# Design review: a nanobody against ribosomal protein uL23

Target, large ribosomal subunit protein uL23 from Planctomycetota: MEKNPYDIIRRPIITEKGEADTAERNAYHFEVAPGSNKIDIRGAIEKIYAHKGVKVNKVRVMNKKSKGRRFRFRKGKTRSWKKAIVFLDPEYKLELF

Starting nanobody (VHH): QVQLVESGGGLVQAGDSLRLSCAASGRTDSIMLMGWFRQAPGKERERVASIDTEDDKTDYADSVKGRFTISRDNAKRTLYLQMNTLKPEDTAVYYCAAMTRHFLNYWGQGTQVTVSS

Here is the predicted structure of the unmutated complex.
């Protein structure tokens, strides 16, 4: 079954460092679904921004760990999430938050 | 369909504090990110602070870190910006902004903050 692109691209990651990365490399940071791969992520971004004709040059994925956000580390429970950096063809710009 | 209305701006002296408010109305249940932006005359609009509505994680521009605090009251559908230790370079029109889960952005009309030396 084809997944909703917004289930793959969950939210933009908006940080001071990410904004600098956008300005220097046209790279956009997102939290993505843990089971997604680079092909899924590229397809979802190009679907979300199809009206602008966005072309993705490269996707890098990283598995991230989350420790004790609300609570101290709890036995047997580790929170992980997947981050993607999406590099766009230089002629395309996104206005994220 | 989200409407944002800022208030609380004004003229203050350097070192003063000021709290901005932003009332959100309409289909606010779809909002995943909120934030404050500012634009000084002759400059591009810049992000000041943001808050994720799902986990309340915040992020601040380096220029305001330690002095400004973003917060929200979900029951009142209100976003706040507490601005402490204001400097003349904080002078700008401040805008409330929201992004929906479908990455649609909404903006308020802006409120002027002027910090005299």
């Amino acid at each position: 079954m084809e997944k909703n692109p917004y289930d793959i691209i969950r939210r933009p990651i908006i940080t001071e460092k990410g904004e600098a990365d956008t300005a220097e490399r046209n790279a956009y940071h997102f939290e993505v679904a843990p089971g997604s791969n680079k092909i899924d992520i590229r397809g979802a971004i190009e679907k979300i921004y199809a009206h602008k004709g966005v072309k993705v040059n490269k996707v890098r994925v990283m598995n991230k760990k989350s420790k004790g956000r609300r609570f101290r580390f709890r036995k047997g429970k580790t929170r992980s999430w997947k981050k993607a950096i999406v590099f766009l063809d230089p002629e395309y710009k996104l206005e994220l938050f | 369909q989200v409407q944002l209305v800022e208030s609380g701006g004004g003229l203050v002296q350097a070192g003063d504090s000021l709290r901005l408010s932003c009332a959100a109305s309409g289909r606010t249940d779809s909002i995943m990110l909120m934030g404050w932006f500012r634009q000084a005359p002759g400059k591009e609009r810049e992000r000041v602070a943001s808050i994720d509505t799902e986990d309340d994680k915040t992020d601040y521009a380096d220029s305001v870190k330690g002095r400004f605090t973003i917060s929200r009251d979900n029951a009142k559908r209100t976003l706040y910006l507490q601005m402490n230790t204001l400097k003349p370079e904080d002078t700008a029109v401040y805008y409330c902004a929201a992004m929906t889960r479908h990455f649609l952005n909404y903006w308020g009309q802006g409120t002027q903050v002027t910090v005299s030396s």

Residues are numbered sequentially along each chain, not by an antibody scheme. All structures and binding outcomes here come from computation, not experiment.

The site on the target runs from helical Tyr6 through the strand residues Arg11 and Pro12 and a loop carrying Ile14 and Thr15, to helical Glu16 and Glu19. It also includes Ile48 and the terminal Leu96 and Phe97. The binder meets it with all three CDRs and part of its framework. Each round is compared with the reference, the best design so far, beginning with the starting nanobody.

## 1. D52G+R101K

D52G+R101K probably leaves the binder holding the target about as tightly. In CDR2, Gly52 gives up the aspartate's salt bridge to target Arg11, and binder Ser50 loses target Phe97. In CDR3, lysine at 101 only grazes target Tyr6, as arginine does. The salt bridge appears dispensable, although the paired mutation could mask its value. The starting design remains the reference.

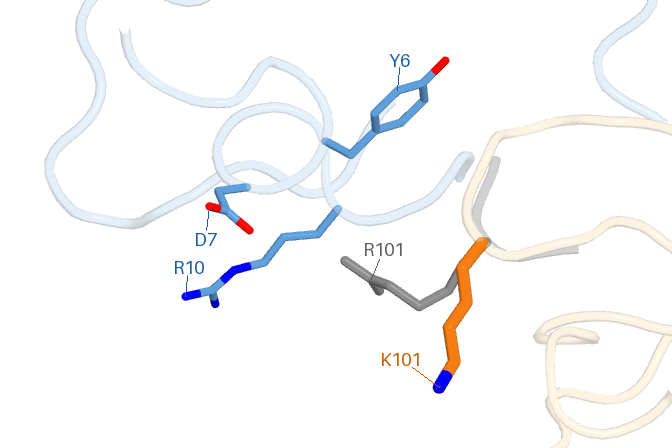
R101K near target Tyr6, Asp7 and Arg10, with the old side chain gray, the new one orange and target residues blue. Each close-up shows one of several predicted models, with close polar atoms joined by dashes; some don't hold up in repeat predictions, and the text doesn't count them.

## 2. H102L+N105S

By the model's reckoning, the H102L+N105S variant is a stronger binder than the reference. Both positions lie in CDR3. Leu102 rests on target Tyr6 as histidine does, but offers the ring a wholly nonpolar surface. Ser105 settles against target Phe97, which asparagine only brushes, and framework Trp107 joins it there. Better nonpolar packing is a plausible cause, though neither mutation is isolated. Both are carried forward.

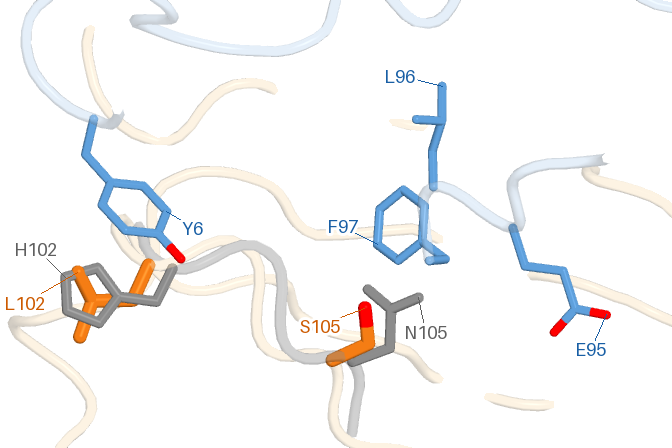
H102L+N105S with target Tyr6, Glu95, Leu96 and Phe97.

## 3. A97D

Carrying A97D, the binder is probably far weaker than the reference. The binder's Ala97, at the base of CDR3, lies against the target's Phe97. With aspartate, the model cannot place the binder reliably, so the new contacts are unknown. The likely problem is the cost of burying a carboxylate beside a hydrophobic ring. Alanine stays.

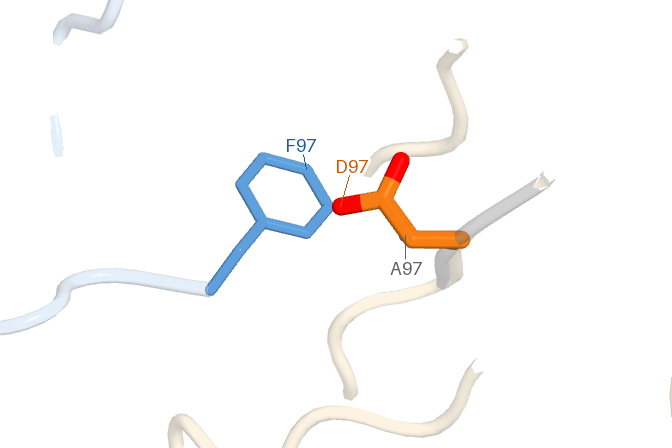
A97D beside target Phe97, with the variant laid onto the earlier design's pose.

## 4. G35I

The G35I substitution is predicted to be roughly neutral for affinity. Gly35 in CDR1 hardly reaches target Phe97, whereas isoleucine contacts both that ring and target Ile14. Nearby, binder Leu33 trades target Pro12 for Ile14. There seems to be room for a branched side chain, but filling it brings no clear benefit, and the reference stands.

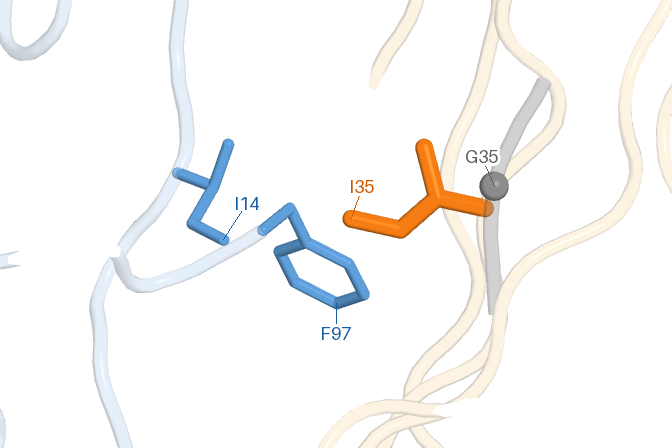
G35I with target Ile14 and Phe97.

## 5. D59N+M99F

Of the reference and the D59N+M99F variant, the better predicted binder is the reference. Asp59 in CDR2 touches target Thr15 and hydrogen-bonds to the Glu16 backbone, while asparagine bonds to the Ile14 backbone instead. Phe99 in CDR3 keeps methionine's target partners, Pro12, Leu96 and Phe97, but binder Met32, Arg47 and Asp62 each lose packing. Either the shifted hydrogen bond or the rigid ring could be responsible. Neither mutation is kept.

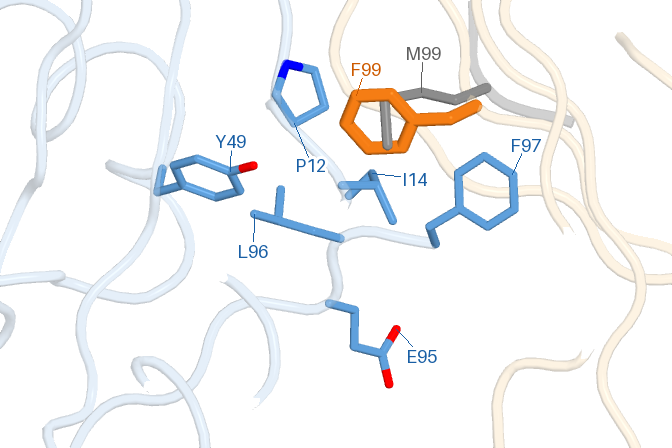
M99F among target Pro12, Ile14, Tyr49, Leu96 and Phe97.

## 6. F103W

F103W greatly weakens predicted binding. Phe103 in CDR3 occupies a largely hydrophobic pocket that includes target Tyr6, Ile9, Pro12, Ile48 and Tyr49. Tryptophan keeps these partners and reaches target Phe30, losing Arg10. The contacts do not explain so large a drop, though the bigger indole may strain the fit. Phenylalanine is retained.

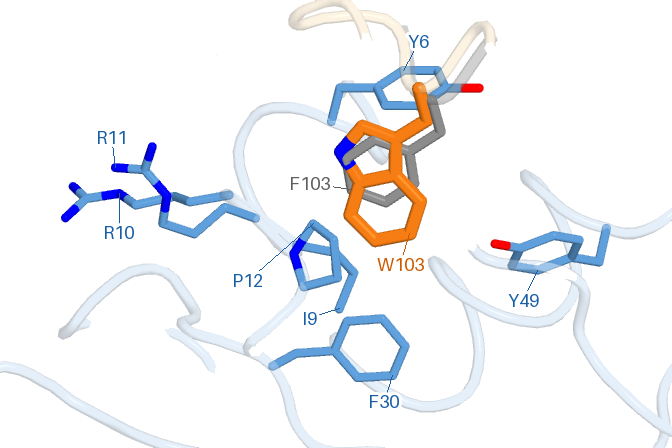
F103W among target Tyr6, Ile9, Arg10, Arg11, Pro12, Phe30 and Tyr49.

## 7. D52Y

D52Y probably leaves the binder gripping the target more tightly. Aspartate at this CDR2 position forms a salt bridge with target Arg11. Tyrosine instead lies against that arginine and hydrogen-bonds to the target backbone at Pro12 and Ile14, while binder Asp55 takes over the salt bridge.

Binder Arg47 and Asp59 lose polar contacts with target Glu16, though binder Asp62 gains one. The net benefit likely comes from a side chain that combines a flat packing surface with a hydroxyl able to reach the main chain. This variant becomes the reference.

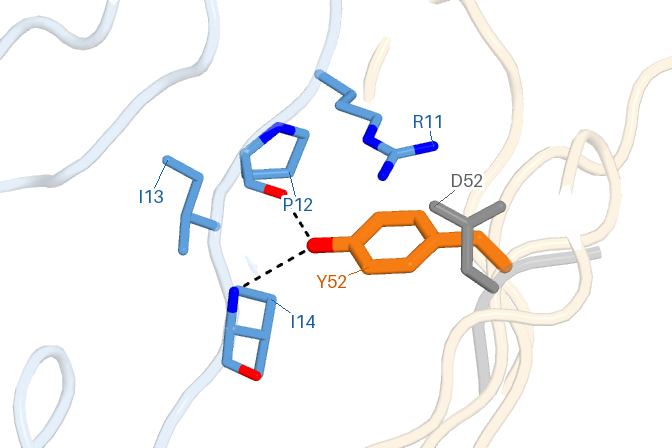
D52Y with target Arg11, Pro12, Ile13 and Ile14.

## 8. L102I

By the model's reckoning, the L102I variant binds about as well as the reference. Isoleucine preserves this CDR3 position's packing on target Tyr6 and adds a backbone hydrogen bond to it. Either aliphatic shape seems adequate for covering the ring. Leucine stays.

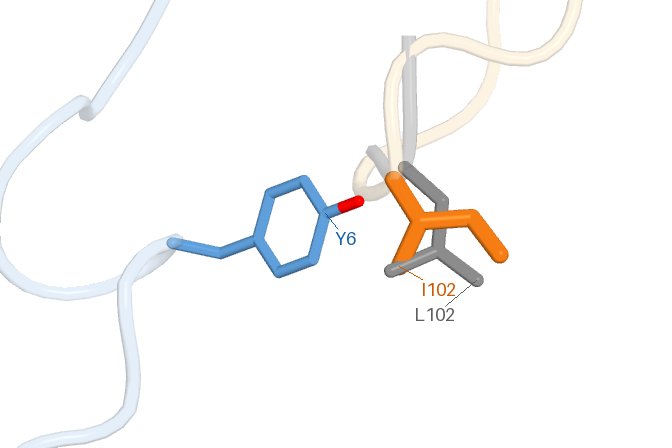
L102I beside target Tyr6.

## 9. Y52D+S105A

Carrying Y52D+S105A, the binder is probably weaker than the reference. Asp52 recovers its salt bridge to target Arg11 but forfeits tyrosine's packing and backbone bonds. In the current reference, Ser105 hydrogen-bonds to the backbone of target Leu96; alanine lacks the hydroxyl and simply touches target Phe97. Undoing round 7 could account for the decline, leaving alanine's share uncertain. The pair is dropped.

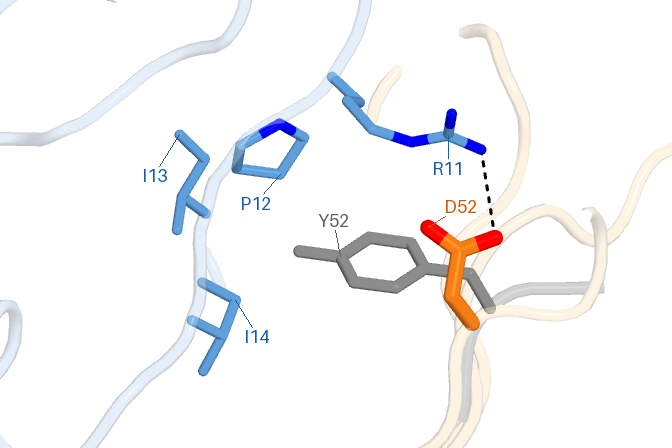
Y52D with target Arg11, Pro12, Ile13 and Ile14.

## 10. L33F

The L33F substitution has little effect on predicted affinity. Leu33 in CDR1 contacts target Phe97, and phenylalanine extends to target Ile14 as well. However, binder Arg47 loses Ile14, and binder Ser105 loses its bond to target Leu96. The gains and losses may cancel, and the reference is unchanged.

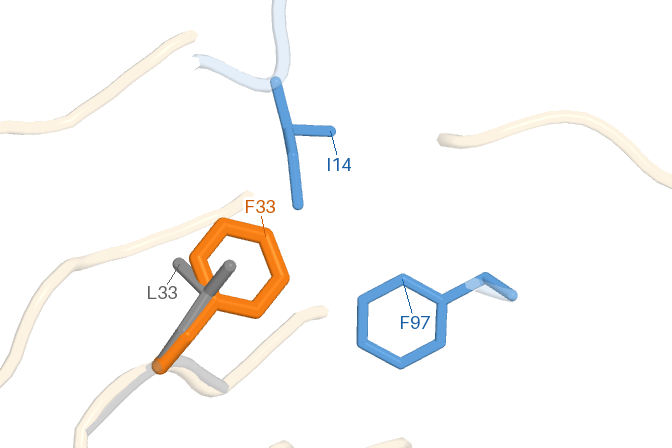
L33F with target Ile14 and Phe97.

## 11. K57E

Between the reference and the K57E variant, the model favors neither. Lys57 in CDR2 only skims target Arg11, while glutamate forms salt bridges with target Arg11 and Arg70. The charges are complementary, but such pairs may gain little over contact with water. Lysine is retained.

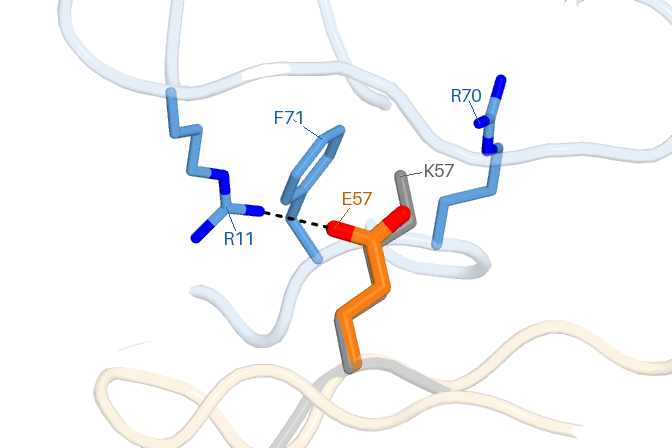
K57E with target Arg11, Arg70 and Phe71.

## 12. F103L

F103L leaves predicted binding essentially unchanged. Phenylalanine presses against target Tyr6, Ile9, Arg11, Pro12 and Ile48, whereas leucine sits loosely in the same pocket. The contacts alone do not explain why this costs so little. Together with round 6, it suggests that the pocket accepts a smaller hydrophobic side chain more readily than a larger one. Phe103 stays.

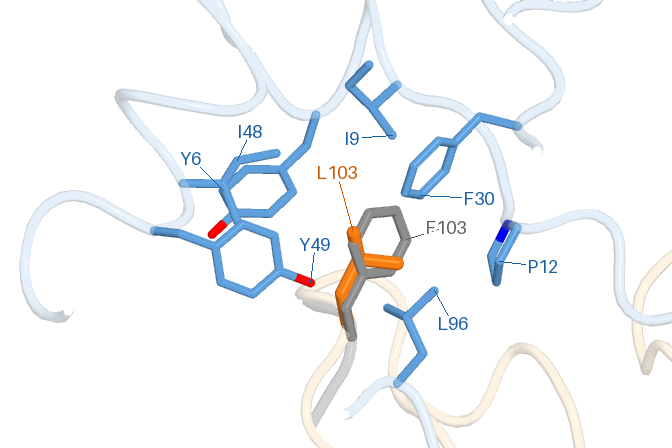
F103L among target Tyr6, Ile9, Pro12, Phe30, Ile48 and Tyr49.

## 13. S105F

S105F probably leaves the binder holding the target less tightly. The ring spreads over target Glu95, Leu96 and Phe97 but cannot make serine's hydrogen bond to the Leu96 backbone. Elsewhere, binder Arg47 shifts from target Thr15 and Glu19 toward Phe97, and binder Phe103 loses target Tyr6. Bulk here appears to disturb the wider interface, and the mutation is not kept.

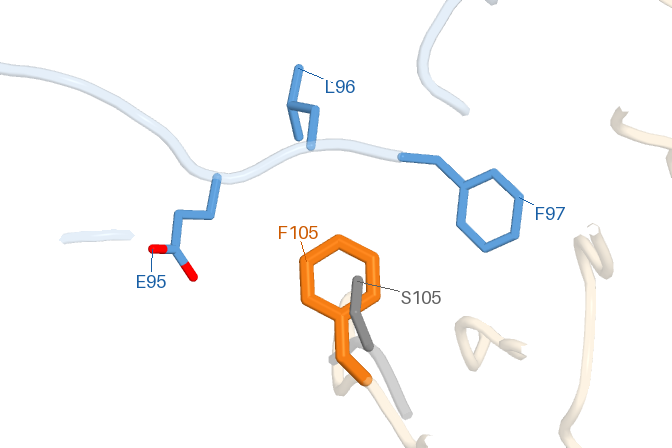
S105F with target Glu95, Leu96 and Phe97.

## 14. Y52M+K57R

By the model's reckoning, the Y52M+K57R variant is a much weaker binder than the reference. Met52 still lies against target Arg11 but loses tyrosine's backbone hydrogen bonds. Arg57 brings a positive charge close to that same arginine, and the salt bridge from binder Asp55 disappears. Lost bonds and charge repulsion may both contribute. Neither mutation goes forward.

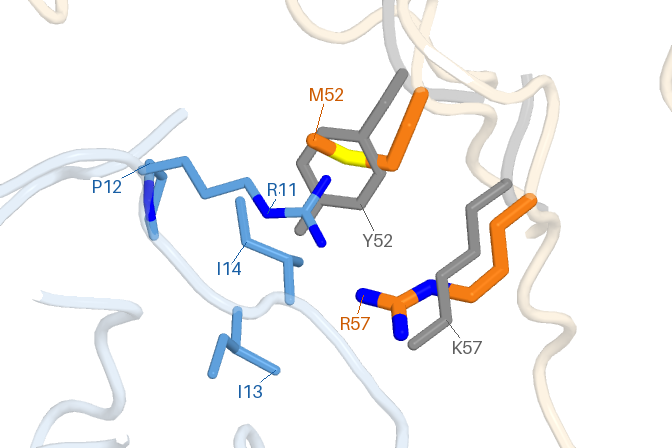
Y52M+K57R with target Arg11, Pro12, Ile13 and Ile14.

## 15. M32W+D59Q

Carrying M32W+D59Q, the binder is probably far weaker than the reference. Trp32 in CDR1 adds target Arg10 to methionine's contacts with Arg11 and Pro12, while binder Phe103 moves off Arg11 toward target Phe30, Tyr49 and Leu96. Gln59 loses target Thr15 and scarcely reaches Ile14, and binder Arg47 and Asp62 also lose packing in that region. Crowding by the indole or loosening around position 59 could explain the result. The reference stands.

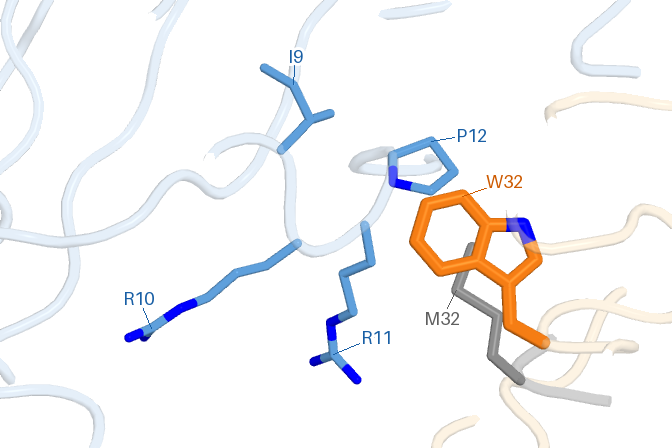
M32W with target Ile9, Arg10, Arg11 and Pro12.

## 16. Y52H+F103P

The Y52H+F103P substitutions sharply reduce predicted affinity. His52 keeps the packing on target Arg11 and the backbone bond to Pro12, but not the bond to Ile14. Pro103 gives up phenylalanine's contacts and touches target Tyr49 and His51, while binder Leu102 swings from target Tyr6 to Phe30. Proline may reshape CDR3, although its effect cannot be separated from histidine's. Both are discarded.

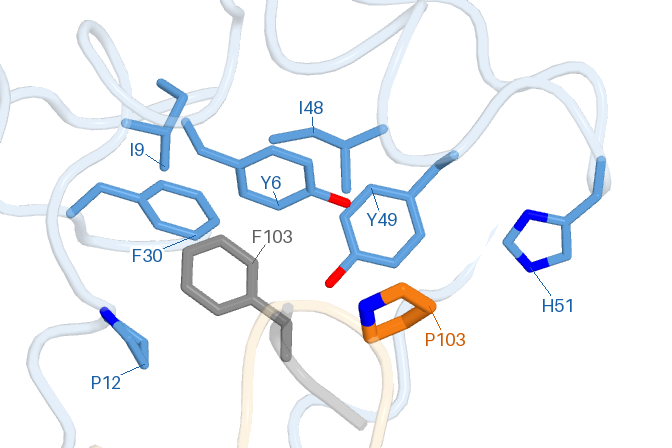
F103P with target Tyr6, Ile9, Pro12, Phe30, Ile48, Tyr49 and His51.

## 17. D59Y

Of the reference and the D59Y variant, neither is predicted to bind clearly better. Asp59 touches target Thr15, and tyrosine extends this CDR2 contact to Ile14 and Glu19 while hydrogen-bonding to Glu16. Meanwhile, binder Leu33 and Phe37 lose target Phe97, with Phe37 moving to Leu96. Improvement on one side of the site may be paid for on the other. Aspartate stays.

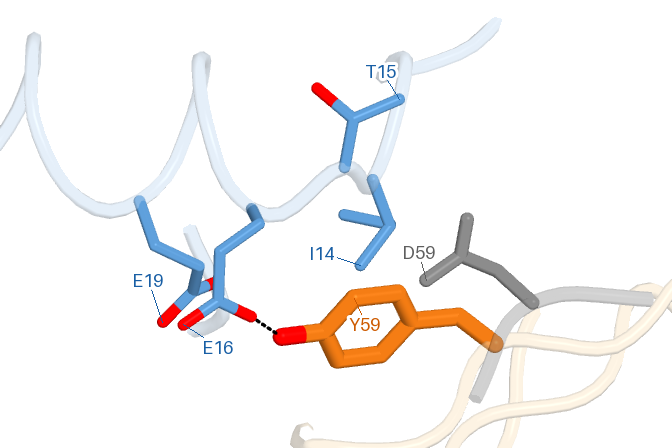
D59Y with target Ile14, Thr15, Glu16 and Glu19.

## 18. S105N

S105N leaves predicted binding about the same. The restored asparagine hydrogen-bonds to the target backbone at Glu95 rather than Leu96, and binder Trp107 loses target Phe97. Either compact polar residue seems to serve. This hints that H102L supplies the gain in round 2, although position 52 has since changed. Serine is retained.

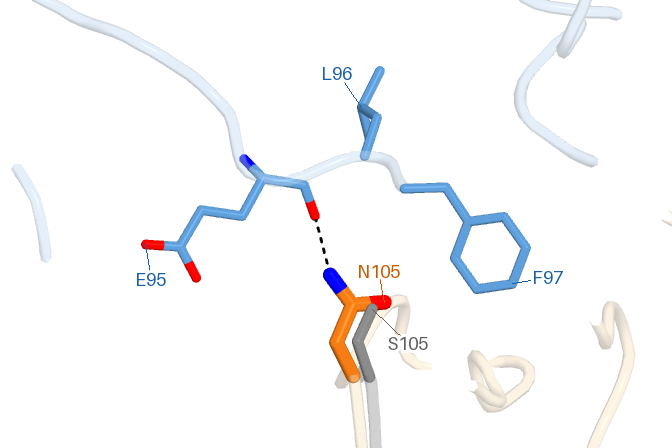
S105N with target Glu95, Leu96 and Phe97.

## The final design

The best design overall is the round 7 variant, carrying D52Y+H102L+N105S. It is predicted to bind far better than the starting nanobody, and its interface is modelled with confidence.

Final sequence: QVQLVESGGGLVQAGDSLRLSCAASGRTDSIMLMGWFRQAPGKERERVASIYTEDDKTDYADSVKGRFTISRDNAKRTLYLQMNTLKPEDTAVYYCAAMTRLFLSYWGQGTQVTVSS

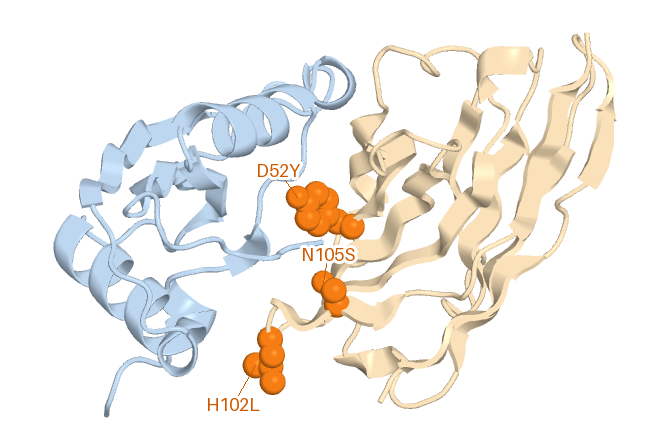
The whole final complex, with the target pale blue, the binder pale orange and the side chains of D52Y+H102L+N105S as orange spheres.

## What this target wants from a binder

Along the target's Arg11 to Ile14 stretch, the predictions favor tyrosine at binder position 52, where it both packs and bonds to the backbone. Binder Glu54 and Asp55 pair with target Arg11, and Met32 lies against Arg11 and Pro12. A further acid at 57 adds no clear benefit.

At target Tyr6 and the adjoining pocket, they favor leucine or isoleucine at binder position 102 and phenylalanine or leucine at 103. Around target Phe97, they favor a nonpolar surface from binder Leu33, Phe37, Ala97, Met99 and Trp107, edged by serine or asparagine at 105 to meet the backbone. The target's Thr15 to Glu19 region is held by framework Arg47 and Asp62, with aspartate or tyrosine at binder position 59.

The predictions argue most directly against aspartate at binder position 97, tryptophan at 103 and phenylalanine at 105. Proline at 103, tryptophan at 32, arginine at 57, phenylalanine at 99, methionine or histidine at 52 and amides at 59 are also suspect, but appear only in pairs. Added hydrophobic bulk at 33 or 35 is merely tolerated, so a larger contact surface alone is no reason to expect tighter binding.